In the modelled complex, the busiest residue on the target is a lysine near the end of a long helix: three side chains from the binder's framework and two from its third loop gathered around it. The target is an antibiotic biosynthesis monooxygenase from Bacillaceae (the sequence may be a single domain of it), and the binder is a nanobody. Every structure here, and every verdict on a mutation, was computed by a structure prediction model and its confidence in the interface; nothing was measured. Both chains are numbered sequentially from the first residue shown.

Target sequence: MIITTFRIAVPEENAVGFEQKFSNRSKLVDQAPGFISFKLLKTKTTAGLEYILLTEWESREDHENWVRSRAHSKIHEAKTHNPLPGGITEVFEIICN

Starting nanobody: QVQLQESGGGLVQAGGSLRLSCAASGSLTSYIILGWYRQAPGKQRELLASIFRSGTTDYADSVKDRFTISRDNAKNTVYLQINSLKPEDTAVYYCNSFGEASLFDGDGYWGQGTQVTVSS

The two are predicted to dock like this:
């Protein structure tokens, strides 16, 4: 089992919109084989307001299969000019529960 | 924020080669996968090759003998080597990348692309 995290700093004036985006998220990933859970976590650090998008998967292969399906789906998506979110992605193996 | 910039396109004769570059404005620590796509006029966009953060690579059957995706982490750049080019390869080539945040969105950033034109 693995956990993926994406940590991002969000200016406080953008917090409501950021939280609403994930409250209204598409739940397509929830149907993916091996998907276990999603959490949006919030904390304050010395650098300000931060969020962690946390997902849990039964295996690394299940997560990569979902990512692969998303890469294929982009053949149909409208182009946008929004930059990629700056942040840090990490992948963890669960050693114990 | 991370921006992606495609380069390396141009006019080339059939049988020629090009190396396309997808340069990031910073570390690619926010992405899980980067894909190279192309779109010819009047055609649907197609996925050609992808590289995962793990190093796994995938190719479309139509190009897997001629195209190679690679990554240079020190330069924050992903490359697509395109060999034995044919007039049918004429298209705008795009890179697109996404991370965990994009798993919940339908859209991500698409740059201007780089034009590849293959003459006979």
């Amino acid at each position: 089992m693995i956990i993926t995290t994406f940590r991002i700093a969000v200016p406080e004036e953008n917090a409501v919109g950021f939280e609403q985006k994930f409250s209204n998220r598409s739940k397509l990933v929830d149907q993916a084989p091996g998907f276990i859970s999603f959490k949006l976590l919030k904390t304050k650090t010395t650098a300000g307001l931060e969020y962690i998008l946390l997902t849990e998967w039964e295996s690394r292969e299940d997560h990569e299969n979902w990512v692969r399906s998303r890469a294929h789906s982009k053949i149909h998506e409208a182009k946008t000019h929004n930059p990629l979110p700056g942040g840090i992605t990490e992948v963890f193996e669960i050693i114990c529960n | 924020q991370v921006q992606l910039q495609e380069s390396g396109g141009g006019l080339v004769q059939a049988g020629g080669s090009l190396r396309l570059s997808c340069a990031a404005s910073g570390s690619l620590t926010s992405y899980i996968i980067l894909g190279w796509y192309r779109q010819a006029p009047g055609k649907q966009r197609e996925l050609l090759a992808s590289i995962f953060r793990s190093g796994t690579t995938d190719y479309a059957d139509s190009v897997k003998d001629r195209f190679t995706i690679s990554r240079d982490n020190a330069k924050n750049t992903v490359y697509l080597q395109i060999n034995s080019l044919k007039p049918e390869d004429t298209a705008v080539y795009y890179c697109n990348s996404f991370g965990e945040a994009s798993l919940f969105d339908g859209d991500g950033y698409w740059g201007q692309g780089t034009q590849v034109t293959v003459s006979s």

That lysine is target Lys74. Binder Tyr37, Asn96, Phe98 and Trp110 packed on it, and Arg45 hydrogen-bonded to its backbone. The rest of the helix offered a mixed surface, with greasy Val67 and Ala71 set among charged Glu64, Arg68 and Arg70. Binder Phe52 and Asp58, both in the second loop, worked there, and Asp58 formed a salt bridge with Arg68. Next to the helix was a hydrophobic patch built from target Phe6, Phe22, Val29, Phe38 and Leu53, which received Phe104 from the third loop. The target's loop from Glu77 to Gly87 closed off the site, with binder Tyr109 packed on His81, Asn82 and Pro83. Each design below was made from the best one so far, called the parent.

The first design was F98V + E100L. Against the parent, it was predicted to be a poorer binder, so the starting sequence stayed as the parent. Both positions are in the third loop. Val98 kept the contacts of Phe98, on target Val67, Arg70, Ala71 and Lys74. Glu100 had hydrogen-bonded to Thr4 and His63 and packed on Phe6; Leu100 kept only the packing. Arg45, in the framework, also lost its hydrogen bonds to the backbone of Lys74 and Glu77. The contacts at the two mutated positions do not clearly account for the result, and the pair cannot say which mutation mattered more.

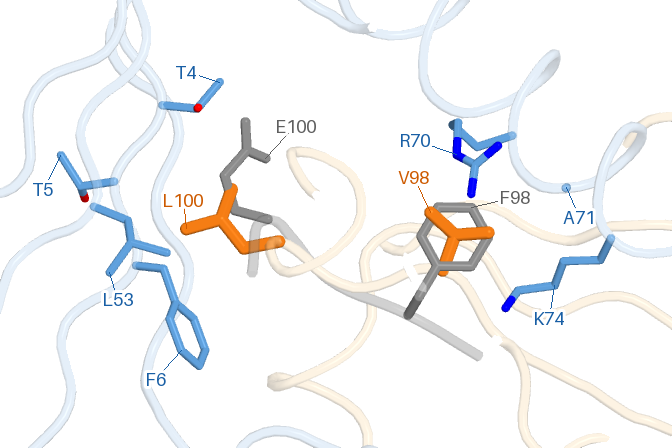
F98V + E100L beside target residues Thr4, Thr5, Phe6, Leu53, Arg70, Ala71 and Lys74, with the old side chains in gray, the new ones in orange and the target in blue. Only one of the repeated predictions is pictured each time, with dashes for its possible hydrogen bonds; the discussion ignores those that don't recur across predictions.

Variant D105P + D107Y, scored against the target, came out with a predicted loss in affinity, and the parent was kept. In the parent, Asp105 made a salt bridge with target Lys21, while Asp107 only grazed Lys74. Pro105 had no lasting contact with the target, and Tyr107 did no more than brush Lys74, Asn82 and Pro85. Proline carries no charge, so the lost partnership with Lys21 is a likely part of the cost, though the two mutations were not separated.

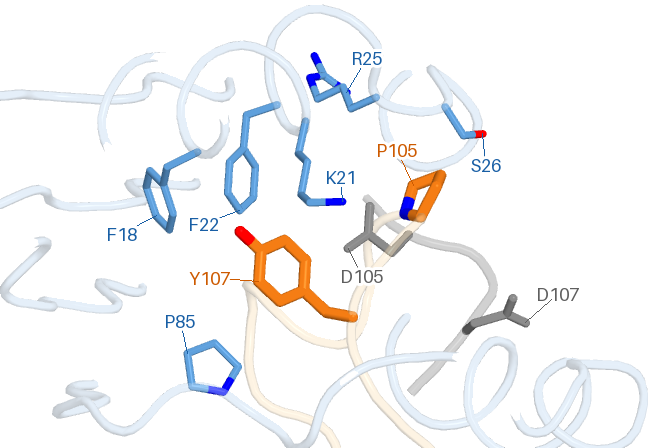
D105P + D107Y near target residues Phe18, Lys21, Phe22, Arg25, Ser26 and Pro85, with the old binder laid onto the new pose.

The predicted binding call for S54D + F98P was a large loss, and the parent did not change. Ser54, in the second loop, had hydrogen-bonded to target Glu64; Asp54 instead paired with Arg68 in a salt bridge. In the third loop, Pro98 kept only light contact with Ala71 and Lys74 where Phe98 had packed on four residues. The whole binder also settled in a different pose. An acid beside Glu64 would be expected to be repelled, which may have helped to move it, but the proline could equally be to blame.

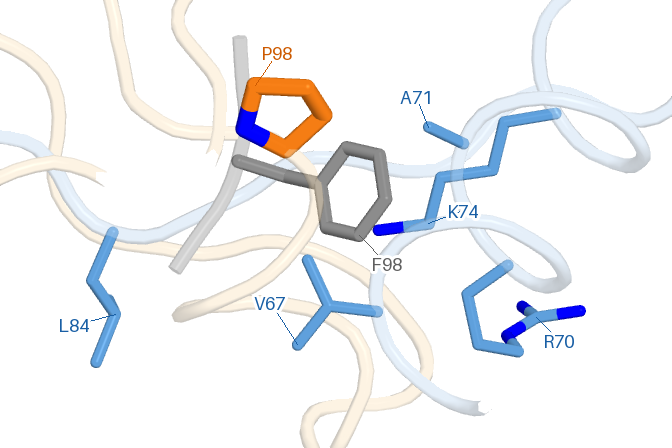
F98P, from the design S54D + F98P, beside target residues Val67, Arg70, Ala71, Lys74 and Leu84.

S97F was tried alone, and it would seem from the prediction that it left affinity for the target lower. The parent stayed. Ser97 had touched target Leu84 only lightly, and Phe97, despite its much larger ring, found no stable contact at all. Elsewhere, Tyr37 lost its packing on Lys74, Gln44 its hydrogen bond to His76, and Arg45 its hydrogen bond to the backbone of Lys74. A bulky side chain with no partner of its own may have disturbed these framework contacts.

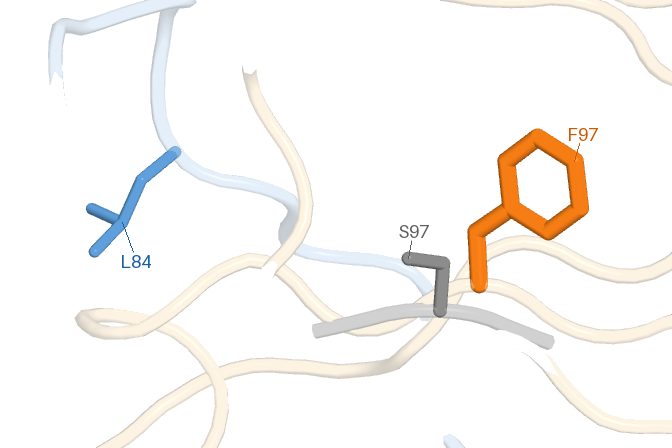
S97F beside target Leu84.

Against the parent, S54G + T56I was predicted to be a much poorer binder and was not carried forward. Both residues belong to the second loop. Ser54 supplied the hydrogen bond to target Glu64, and Thr56 lightly touched Glu64 and Arg68. With glycine and isoleucine there, the model could not place either residue against the target with any confidence. Glycine has no side chain to replace the serine's hydrogen bond, which is a plausible part of the loss; the share due to T56I is unknown.

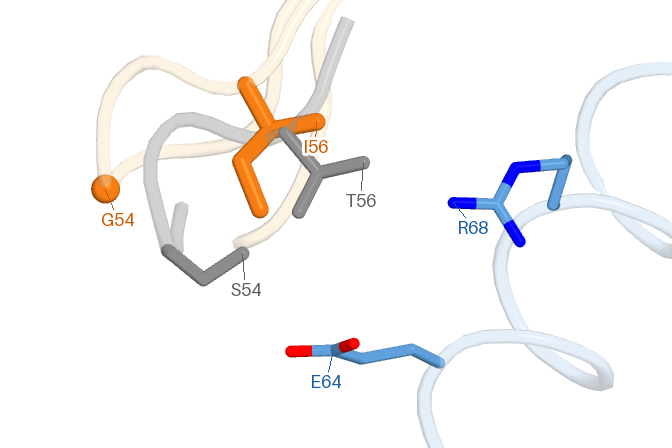
S54G + T56I beside target residues Glu64 and Arg68.

Variant E100I + L103M, scored against the target, showed a predicted loss in affinity, leaving the parent in place. Ile100 gave up the hydrogen bonds that Glu100 had made to Thr4 and His63, but packed on Thr4, Thr5, Phe6 and Thr89. Met103 kept Leu103's contact with Trp66 and gained Val29, while losing Val67 and Arg70. Farther away, Gln1 no longer packed on Pro83, and Arg45 lost its bond to the backbone of Lys74. With gains and losses at both mutated positions, the contacts do not settle why the design fell behind.

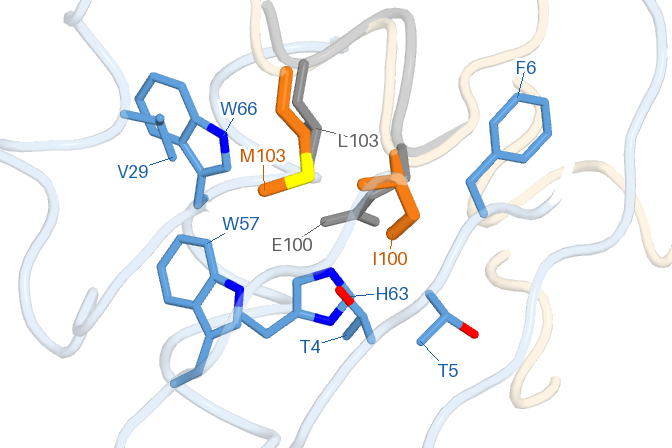
E100I + L103M beside target residues Thr4, Thr5, Phe6, Val29, Trp57, His63 and Trp66.

For S97T + Y109L, the predicted binding call was a loss, and the parent stood. Thr97 lost even the light touch on Leu84 that Ser97 had made. Tyr109 had packed on target His81, Asn82 and Pro83, whereas Leu109 only skimmed Pro83. Nearby, Tyr94 let go of Lys79 and Asn96 of Lys74. Leucine lacks the broad aromatic face of tyrosine, which probably explains the thinner contact with the target's loop, although S97T was changed at the same time.

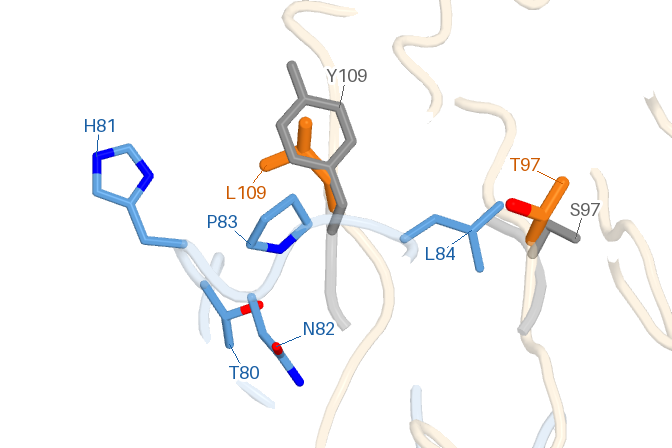
S97T + Y109L beside target residues Thr80, His81, Asn82, Pro83 and Leu84.

Y109D tested the same position alone. It would seem from the prediction that it left affinity much lower, so the parent remained. Asp109 made a hydrogen bond to the backbone of target Thr80, but the packing on His81, Asn82 and Pro83 was gone. Tyr37 also lost its packing on Lys74, and Gln44 its hydrogen bond to His76. A short, charged side chain cannot cover the surface that tyrosine covered, and one new hydrogen bond apparently did not make up for that.

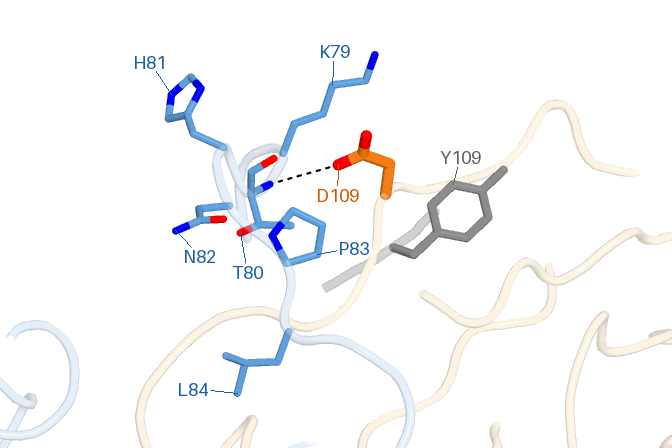
Y109D beside target residues Lys79, Thr80, His81, Asn82, Pro83 and Leu84.

Against the parent, F104L was predicted to leave the binder about unchanged, and it was not adopted. Phe104 lay in the hydrophobic patch, packed on target Phe22, Arg25, Val29, Phe38, Leu53 and Thr55. Leu104 kept Phe22, Phe38 and Leu53 and lost the other three, while neighboring Asp105 began to pack on Lys21. Leucine is smaller than phenylalanine but still greasy, which may be why the patch tolerated it.

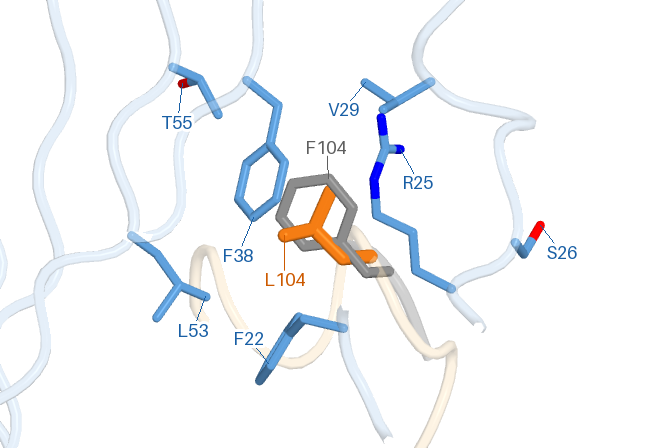
F104L beside target residues Phe22, Arg25, Ser26, Val29, Phe38, Leu53 and Thr55.

Variant F98N + E100L, scored against the target, showed a predicted gain in affinity and became the new parent. Asn98 traded the packing of Phe98 on Val67, Ala71 and Lys74 for hydrogen bonds to the backbone of Val67 and Ala71, and still packed on Arg70. Leu100 lost Glu100's hydrogen bonds to Thr4 and His63 but packed on Phe6, Phe22, Leu53 and Leu84. Asn96 gained a hydrogen bond to Lys74. The first design had also carried E100L, with valine at 98, so beside Leu100 the predictions preferred asparagine to valine. Asparagine is polar and can hydrogen-bond where valine cannot, a likely reason for the difference. E100L was never tested alone.

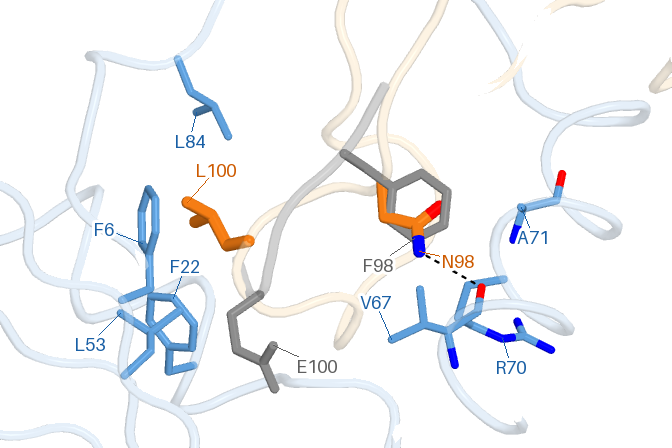
F98N + E100L beside target residues Phe6, Phe22, Leu53, Val67, Arg70, Ala71 and Leu84.

The predicted binding call for D58R, made on this new parent, was a large loss, and the mutation was dropped. Asp58, at the end of the second loop, packed on target Arg68 and formed a salt bridge with it. Arg58 reversed the charge, and the model could no longer place the residue with confidence. Two positive side chains repel each other, so a clash of charge with Arg68 is the simplest explanation.

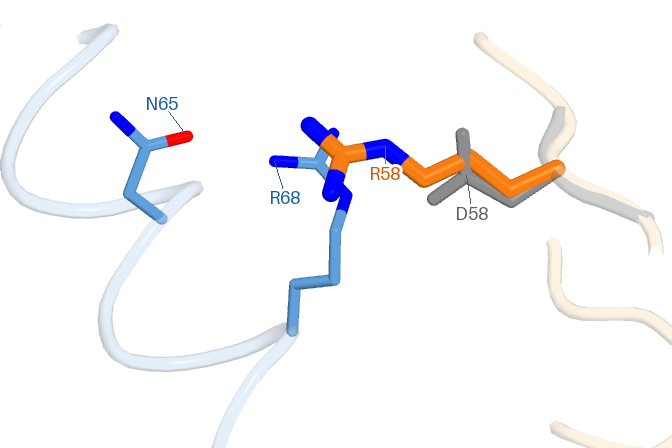
D58R beside target residues Asn65 and Arg68, with the variant laid onto the parent's pose.

A101L was a single mutation in the third loop. It would seem from the prediction that it left affinity for the target higher, and it was carried forward into the parent. Ala101 had only brushed target Leu53. Leu101 packed on Thr4, Thr5, Phe6 and Leu53, while Leu100 beside it gave up Leu84. At the framework end, Val2 regained a backbone hydrogen bond with Leu84, and Leu4 and Tyr31 packed on that same residue. The larger greasy side chain probably helped by covering more of the hydrophobic surface around Phe6.

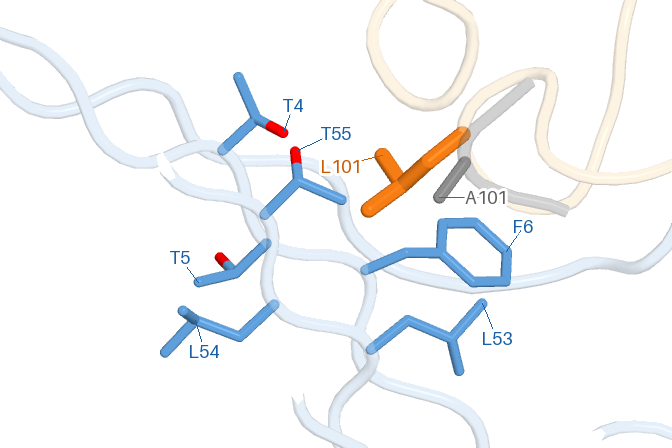
A101L beside target residues Thr4, Thr5, Phe6, Leu53, Leu54 and Thr55.

Against the parent, F52R + Y109L was predicted to be a much poorer binder, and the parent was kept. Phe52 had packed on target Glu64, Val67 and Arg68 from the second loop. Tyr109 had packed on His81, Asn82 and Pro83 and shared a backbone hydrogen bond with Asn82. Neither replacement was placed with confidence. Arginine at 52 exchanges a greasy ring for a positive charge close to Arg68, a poor match on its face, but Y109L had also appeared in an earlier losing pair, so the blame cannot be divided.

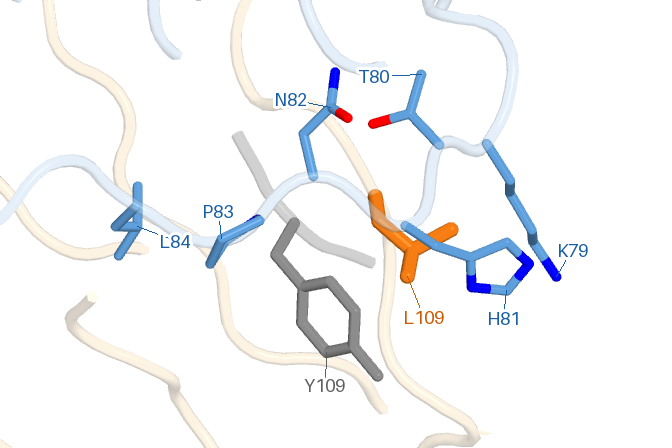
Y109L, from the design F52R + Y109L, beside target residues Lys79, Thr80, His81, Asn82, Pro83 and Leu84, with the variant laid onto the parent's pose.

Variant T29I + G108Y, scored against the target, showed a large predicted loss in affinity, and the parent was unchanged. Ile29, in the first loop, touched target Thr89 as lightly as Thr29 had. At 108 the change was greater: the backbone of Gly108 had hydrogen-bonded to Thr80, and Tyr108 merely grazed that residue. Val2 and Leu4 also came away from Leu84, and Gln1 from Pro83. The bulk of tyrosine, set where glycine had been, may have cost the backbone bond, though the two mutations were not tested apart.

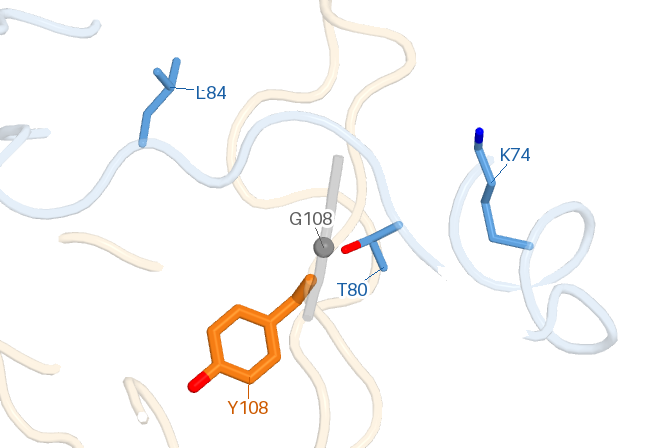
G108Y, from the design T29I + G108Y, beside target residues Lys74, Thr80 and Leu84.

For R53I + D107S, the predicted binding call was a loss, and the parent held. Arg53 had packed on target Thr89 and hydrogen-bonded to its backbone; Ile53 kept only the packing. Ser107 gained a backbone hydrogen bond to Lys74 where Asp107 had barely met Glu77 and Pro83. The pose shifted, and Tyr31 lost both its packing on Leu84 and its hydrogen bond to the backbone of Pro85. Isoleucine has no polar group to replace arginine's hydrogen bond, which probably contributed.

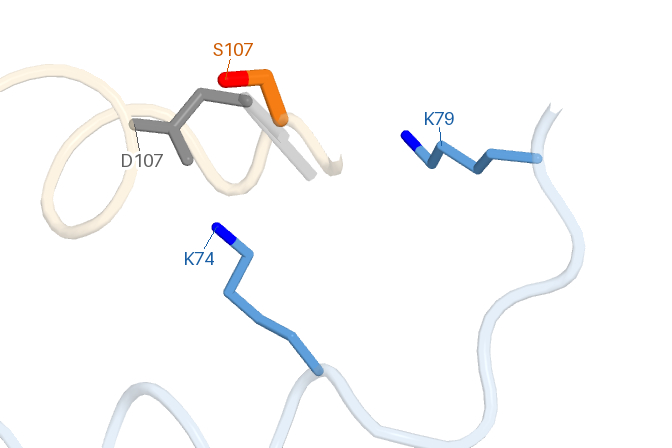
D107S, from the design R53I + D107S, beside target residues Lys74 and Lys79.

I33W changed one residue of the first loop. It would seem from the prediction that affinity was lower, so the parent stayed. Ile33 had packed on target Val67, and Trp33 packed on both Val67 and Ala71. The neighbors paid for it: Tyr37 lost Ile75, Leu47 lost His72, and Arg53 lost its packing on Thr89. Tryptophan is much larger than isoleucine and may have crowded the residues around it.

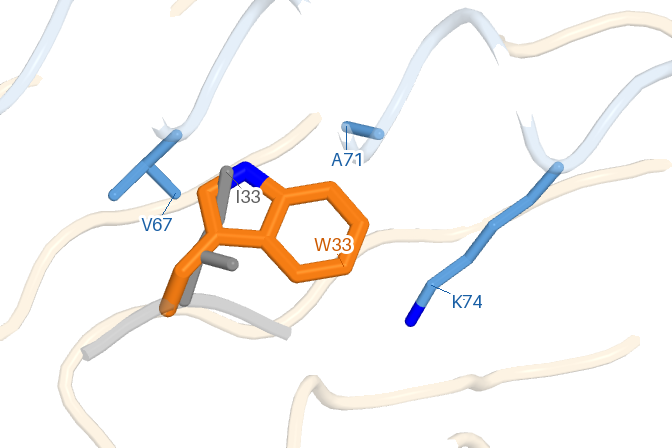
I33W beside target residues Val67, Ala71 and Lys74.

Against the parent, N96D was predicted to be a much poorer binder, and it was not kept. Asn96 packed on target Lys74. Asp96 did the same and added a salt bridge, which looks like an improvement on paper. Val2 and Leu4 lost their contacts with Leu84, and Ser30 lost its hydrogen bond to the backbone of Gly87, but nothing in the contacts clearly explains so large a drop. An extra salt bridge in a model does not guarantee a better predicted interface.

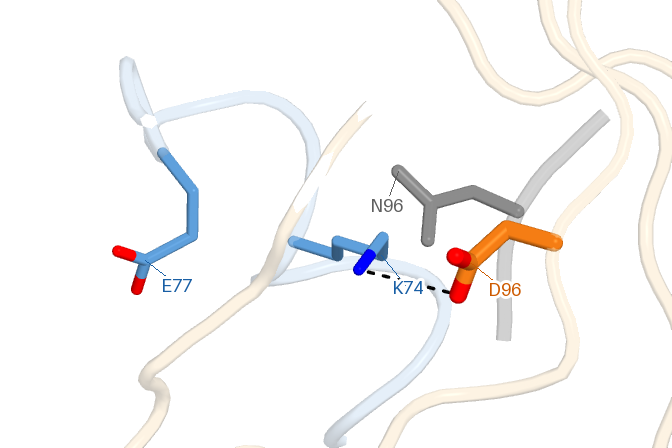
N96D beside target residues Lys74 and Glu77.

Variant F52E + G99D, scored against the target, showed a large predicted loss in affinity, and the parent remained. Glu52 no longer packed on Glu64, Val67 and Arg68, and only brushed His76. Asp99 formed a salt bridge with Lys21, where Gly99 had lightly touched Leu84 and Pro85. The binder took up a different pose. Glutamate puts a negative charge where a greasy ring had been, near target Glu64, so it was probably a poor substitute, though G99D may have shared in the loss.

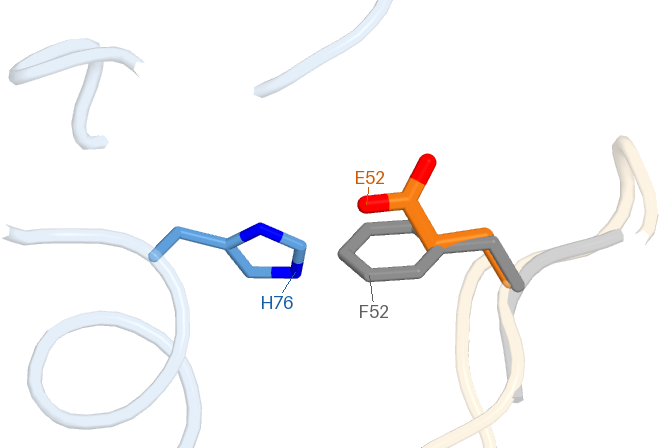
F52E, from the design F52E + G99D, beside target His76, with the old binder laid onto the new pose.

The best design overall was therefore the starting nanobody with F98N + E100L + A101L. It was predicted to be a far better binder than the start, in a pose the model held with confidence.

Final nanobody: QVQLQESGGGLVQAGGSLRLSCAASGSLTSYIILGWYRQAPGKQRELLASIFRSGTTDYADSVKDRFTISRDNAKNTVYLQINSLKPEDTAVYYCNSNGLLSLFDGDGYWGQGTQVTVSS

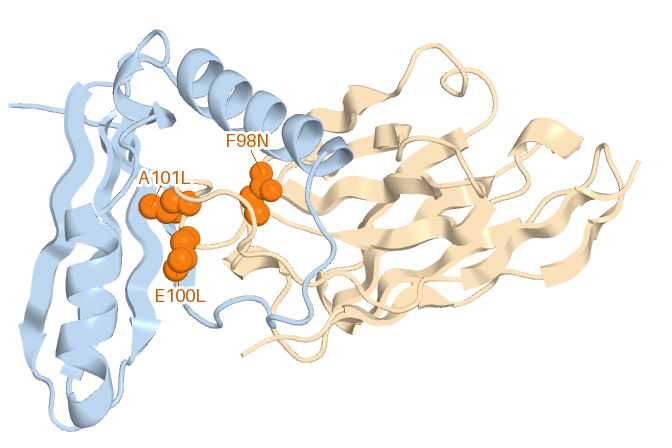
The whole final complex, with the target in pale blue, the binder in pale orange and the side chains that differ from the start shown as orange spheres.

Taken together, the predictions favored a binder that matched each part of this target with its own chemistry. The hydrophobic patch around Phe6, Phe22, Phe38 and Leu53 favored greasy side chains from the third loop. Leucine at 101 has the clearest support, since it was tested alone. Leucine at 100 did well beside Asn98 but not beside Val98, so its own worth is uncertain. At 104, phenylalanine and leucine were predicted to serve about equally.

Along the helix, position 58 favored an acid to pair with Arg68, and reversing its charge was heavily penalized. Position 52 favored its phenylalanine: both charged replacements fell far behind, although each came with a second mutation. Serine at 54, which bonded to Glu64, seemed worth keeping on similar, paired evidence. At 98, asparagine was preferred to valine when Leu100 was present. At 96, asparagine was strongly preferred to aspartate, even though Lys74 seemed to invite an acid.

Facing the loop from Lys79 to Pro83, position 109 favored tyrosine. Aspartate failed there alone, and leucine was in two losing pairs. Glycine at 108, Asp105 opposite Lys21, and Arg53 against Thr89 are best left alone until tested singly. Large aromatics at 97 and 33 are best avoided, since each was predicted to weaken the binder while nearby framework contacts were lost. More generally, the predictions favored filling greasy surface without disturbing the framework, and gave little credit to a new polar contact that came at the expense of the old packing.